The target was an OmpA-like domain-containing protein from Chryseobacterium, possibly just one domain of it: MKVKDTFSLPDVNFIGGRHVWLPSGNSNLLRLLKILKENPSLEVELQGHICCDYDNFDGEDADLGTFNLSWTRANAIKEFLLKQGIESTRIKVSGLGHLNPVIYPEITESDRMKNRRVELVLLNK

The starting binder was a 122-residue nanobody: QVQLVESGGGSAQPGGSLRLSCAVSGSISDVYVIGWFRQAPGKQRELVARIGVRDGRTNYADSVKGRFTISRDNGWNTVYLQSNSLKPEDSAVYYCNVALVSSEPGEIEQYWGQGTQVTVSS

The site spanned a face of the target's strands, including E45 and E119, and the loop running from L96 to P105, with M1 and V3 at one edge and F57 and the helical W71 at another. The nanobody's CDR1 and CDR2 met the strands and loop, while CDR3 reached F57 and W71. Residues are numbered sequentially along each chain, without an antibody numbering scheme. All structures and binding outcomes here were computed, and none was tested by experiment.

There was reason to expect that R54→Y would make binding stronger. In the binder's CDR2, arginine had formed a salt bridge with target E45 but also sat near the like charge of target K92. Tyrosine gave up both and rested against target T6. Relief from repulsion, along with the new packing, may have outweighed the lost bridge. This mutant became the current lead.

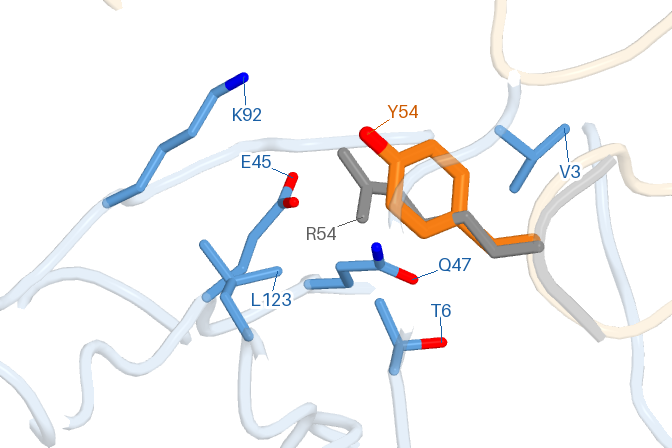
R54→Y near target T6, E45 and K92, with the old side chain in gray, the new one in orange and target residues in blue. Dashes in these pictures mark polar contacts in a single prediction; the text follows the consensus of the predictions, so the two can differ.

Let's talk about V53→W + N59→M. The pair was predicted to hurt binding badly. Within CDR2, V53 had touched target V3, while N59 had hydrogen-bonded to the backbone of target P101 and lain against P101 and Y104. The mutant could not be placed reliably on the target. Tryptophan's bulk or the loss of the amide could have been responsible.

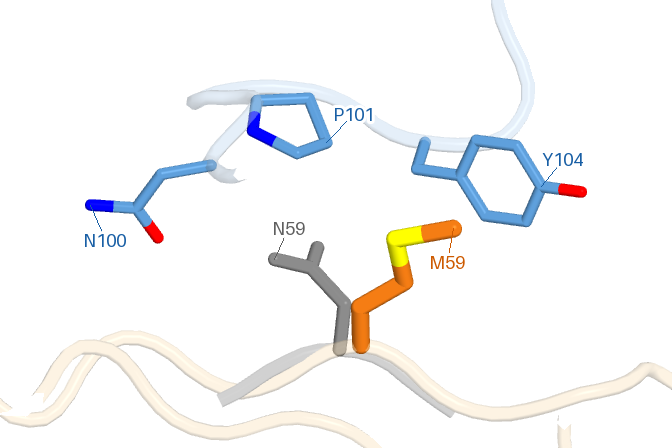
N59→M beside target N100, P101 and Y104.

With N59→V alone, modelled binding was compromised. Valine kept the contacts with target P101 and Y104, but its side chain could not hydrogen-bond to the P101 backbone. Elsewhere, binder Y54 gained a backbone hydrogen bond to target T6, and binder D30 lost its salt bridge with target K92. Nonpolar contact alone apparently did not replace what asparagine offered.

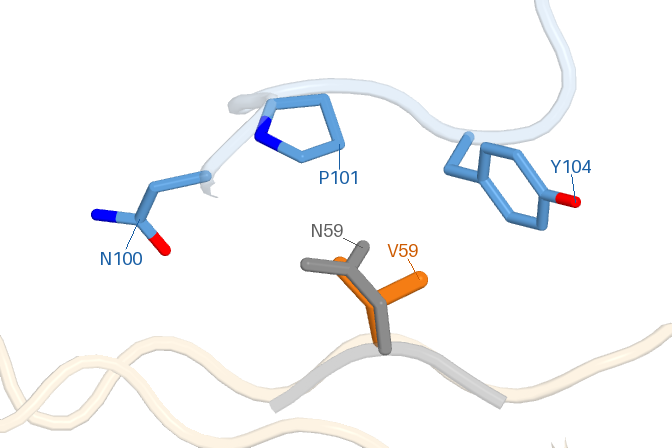
N59→V with target N100, P101 and Y104.

What V33→L + D55→N did, basically, was boost predicted binding. In CDR1, the longer leucine kept valine's contacts with target L99 and N100 and also reached L96. In CDR2, aspartate had hydrogen-bonded to target N100 while sitting near the negative E119, whereas neutral asparagine bonded to both. Binder N59 also gained a hydrogen bond to N100, though it lost touch with target Y104. Either substitution could have helped, and both were carried into the current lead.

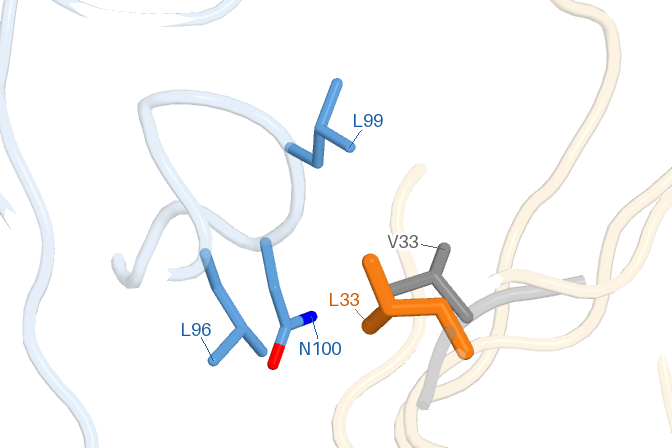
V33→L alongside target L96, L99 and N100.

The mutant N59→T + V101→L came with a large loss of predicted affinity. Binder N59 had been hydrogen-bonding to target N100 and the P101 backbone, and V101 in CDR3 had sat against target S94. No dependable bound arrangement emerged. Threonine may have been too short to make those bonds, or leucine too large for its spot.

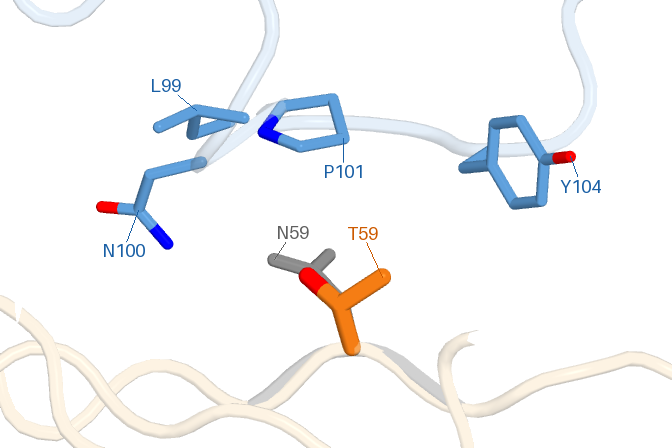
N59→T, with the mutant overlaid on the earlier design's pose, near target L99, N100, P101 and Y104.

V101→Q could be expected to make binding much weaker. Where valine had fitted against target S94, the longer, polar glutamine only grazed V93 and S94. Binder Y32 and Y54 also lost contact with target Q47. That suggested a compact, nonpolar side chain here helped seat neighboring parts of the binder on the strands.

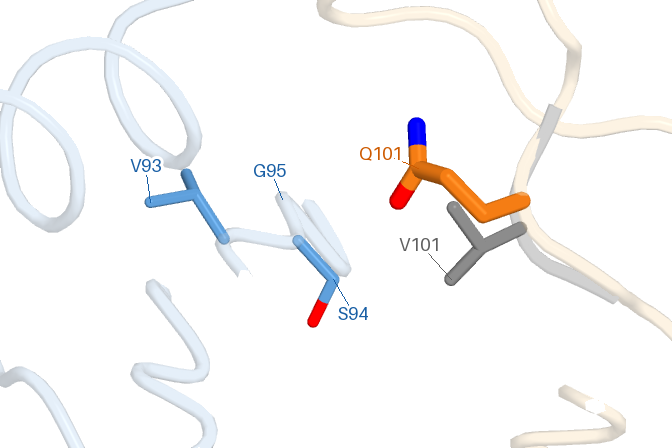
V101→Q next to target V93, S94 and G95.

Now take G52→M, which hurt modelled binding severely. This CDR2 glycine had only brushed target N100, yet with methionine there was no trustworthy model of the complex. Glycine takes up minimal room and allows backbone angles that other residues resist, so either space or loop shape may have mattered.

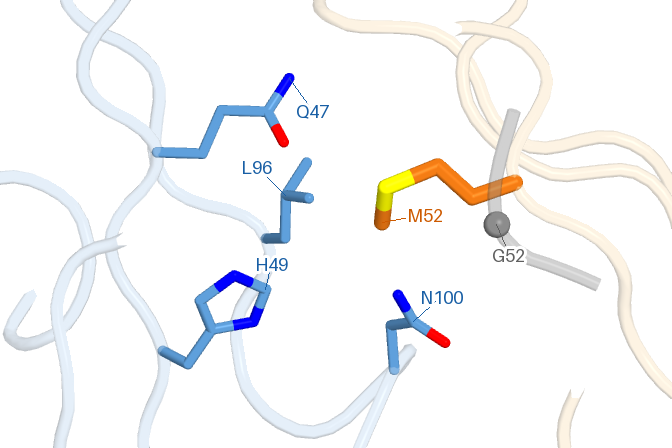
G52→M among target Q47, H49, L96 and N100.

If Y32→N + N55→S were made, binding would probably be badly compromised. Y32 in CDR1 had hydrogen-bonded to target E45 and lain across E45, Q47, S94 and L96, while binder N55 had linked target N100 and E119. Both replacements were smaller and may have fallen short of those partners. With no convincing bound structure, their effects could not be separated.

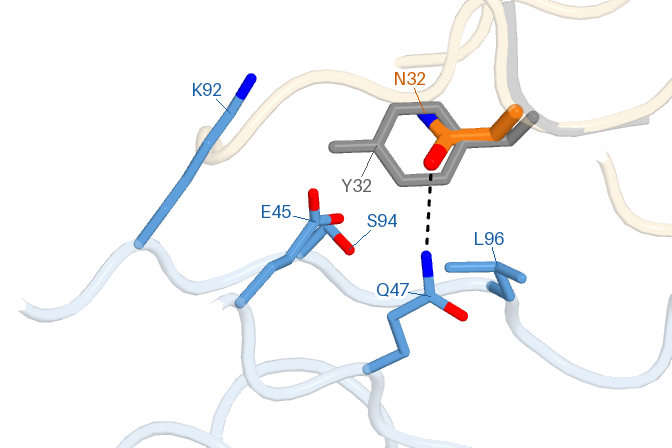
Y32→N with target E45, Q47, K92, S94 and L96.

Basically, Y54→F + R57→N cut predicted binding sharply. In the current lead, Y54 touched target T6 and Q47. Its CDR2 neighbor R57 leaned on target V102 and formed a salt bridge with E119, despite the target's positive R117 nearby. The mutant lacked both the tyrosine hydroxyl and the arginine charge, and its position on the target was uncertain. Losing the bridge was a plausible cause, but it was not tested alone.

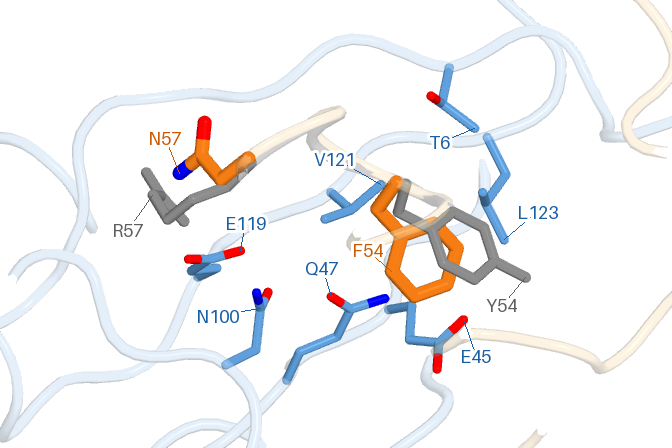
Y54→F + R57→N, with the mutant overlaid on the earlier design's pose, near target T6, E45, Q47, N100 and E119.

For L33→V + Y54→R, the result was a steep drop in predicted affinity. These substitutions restored two starting residues while keeping binder N55. Valine only skimmed target L96, L99 and N100, where leucine had sat snugly. Arginine regained the salt bridge to target E45, touched Q47 and made a backbone hydrogen bond to T6, but it was again close to K92.

New contacts elsewhere did not compensate: binder Y32 hydrogen-bonded to target K92, and framework L47 and D62 met target Y104 and P105, respectively. Looser packing at binder position 33 and renewed repulsion at 54 may both have contributed.

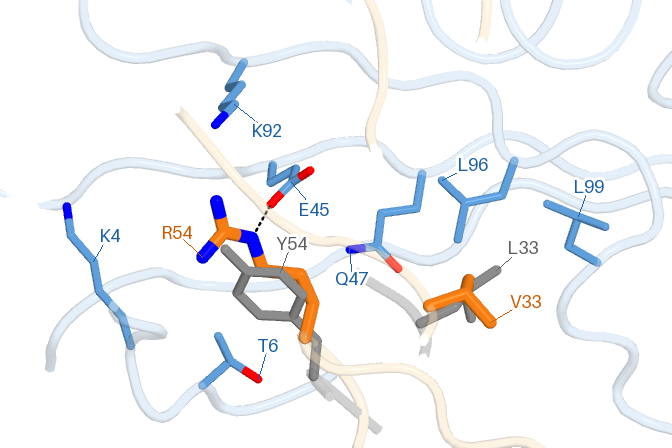
L33→V + Y54→R with target T6, E45, Q47, K92, L96 and L99.

There were grounds to expect L33→Y to weaken binding greatly. The binder's leucine had nestled against target L96, L99 and N100, and tyrosine left no reliable picture of the complex. A long, rigid ring with a polar tip was probably a poor fit for this largely nonpolar patch.

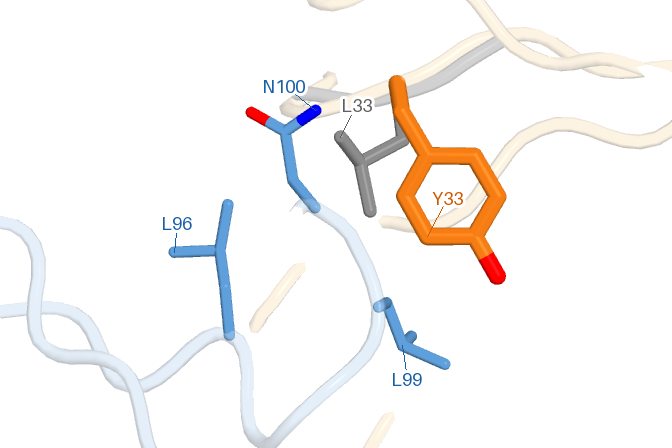
L33→Y, with the mutant overlaid on the earlier design's pose, beside target L96, L99 and N100.

Consider G52→D + V53→L, which did heavy damage to predicted binding. Binder G52 had lain at the fringe of target N100, and V53 against target V3. The mutant found no well-defined placement. Aspartate added bulk and charge where methionine had already fared poorly, so losing glycine may have been enough, though leucine could have contributed.

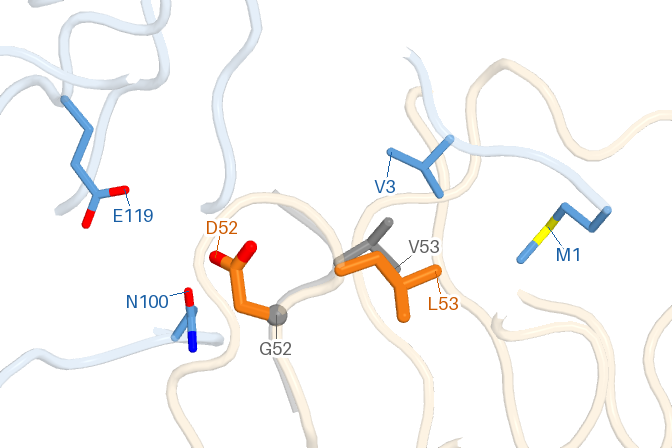
G52→D + V53→L, with the mutant overlaid on the earlier design's pose, near target M1, V3, N100 and E119.

With P105→T in the binder, binding would probably be greatly impaired. This CDR3 proline had rested on target W71, while threonine made no consistent contact with the target. Proline rings often sit well against aromatic faces, and they also stiffen loops. The substitution may have cost both benefits.

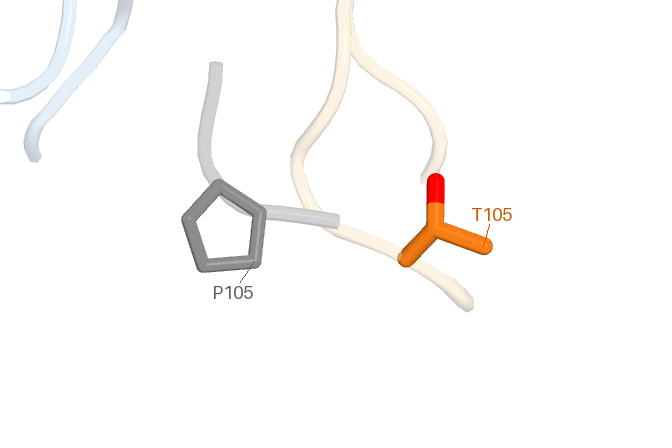
P105→T, with the old binder overlaid on the new pose and no target residue close enough to be drawn.

What I28→W + V53→M did was reduce computed binding substantially. I28 in CDR1 had touched target M1, but tryptophan held no lasting contact. Methionine at binder position 53 still reached target V3, as valine had. The visible loss was therefore at position 28, although that did not clear methionine of a role.

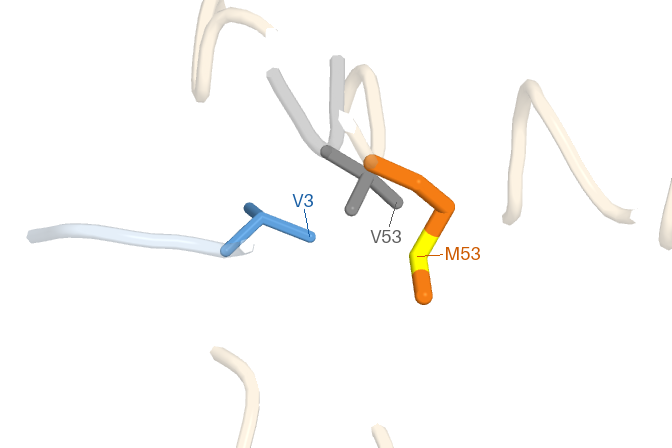
V53→M next to target V3.

The mutant L33→I + G52→H showed a major loss of predicted affinity, and its bound structure was unresolved. Isoleucine branches closer to the backbone than leucine, which might have spoiled the fit against target L96, L99 and N100. Histidine put a ring where glycine had scarcely met N100. Given the earlier results at binder position 52, this said little about isoleucine alone.

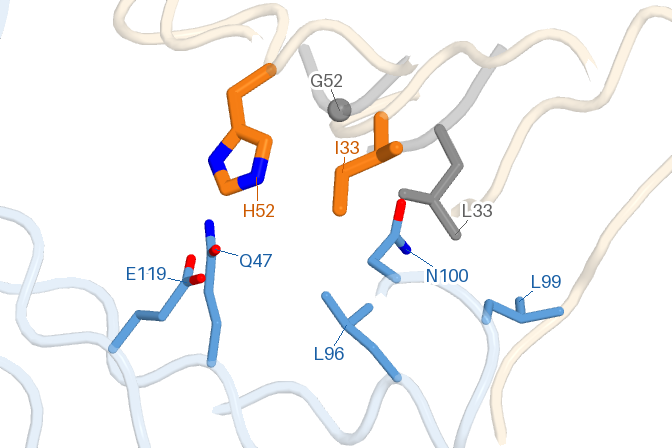
L33→I + G52→H among target Q47, L96, L99, N100 and E119.

L33→N was expected to make binding far weaker. Asparagine is similar to leucine in shape, but it offered a polar amide where leucine had presented hydrocarbon to target L96, L99 and N100. No credible complex was obtained. Together with the tyrosine result, this suggested that the position needed nonpolar character as well as the right size.

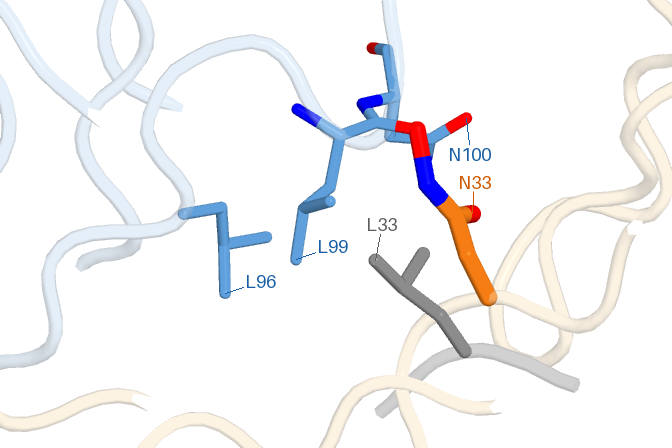
L33→N beside target L96, L99 and N100.

Let's look at Y32→K + I108→P. This pair helped predicted binding. In CDR1, lysine lost tyrosine's hydrogen bond to target E45 and only grazed E45, Q47, S94 and L96. In CDR3, proline kept isoleucine's contact with target F57. Binder V53 now reached target M1, and binder Y54 shifted from target T6 and Q47 to V3 and E45.

The contacts did not clearly explain the gain. Proline may have steadied CDR3, or lysine may have been loosely attracted to E45, but neither was tried alone. Both substitutions were kept.

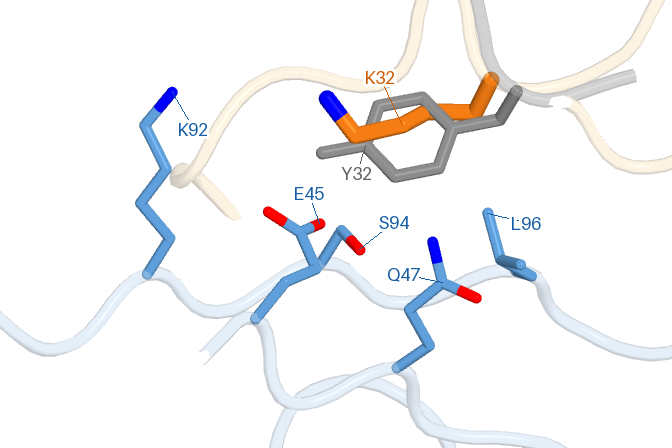
Y32→K near target E45, Q47, K92, S94 and L96.

That mutant was the best design overall, carrying Y32→K + V33→L + R54→Y + D55→N + I108→P. Its interface was modelled with confidence, and it was predicted to bind far better than the starting nanobody.

Its sequence was: QVQLVESGGGSAQPGGSLRLSCAVSGSISDVKLIGWFRQAPGKQRELVARIGVYNGRTNYADSVKGRFTISRDNGWNTVYLQSNSLKPEDSAVYYCNVALVSSEPGEPEQYWGQGTQVTVSS

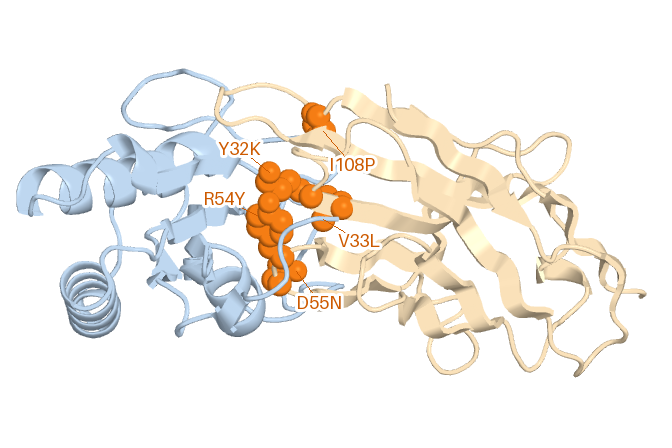
The whole final complex, with the target in pale blue, the binder in pale orange and side chains that differ from the start as orange spheres.

For this target, the predictions favored a medium-sized nonpolar side chain at binder position 33, with leucine fitting against target L99 and N100. They also favored a polar network around the same loop. Binder N55 hydrogen-bonded to target N100 and E119, R57 formed a salt bridge with E119, N59 bonded to N100 and the P101 backbone, and R50 bonded to the L99 backbone. At binder position 54, neutral tyrosine was preferred to arginine, and it ended up against target V3, E45 and L123.

Compact nonpolar residues served the rest of the interface. Binder I28 and V53 met target M1, V101 met S94, P105 met N68 and W71, and P108 met F57. Position 32 did not strictly need an aromatic ring, at least with proline at 108.

The predictions argued against replacing binder G52 or P105, putting tyrosine or asparagine at 33, putting glutamine at 101, or giving up the hydrogen bonding at 59. More tentatively, they disfavored larger residues at 28 and 53, seen only in paired substitutions, and placing like charges beside target K92 or E119.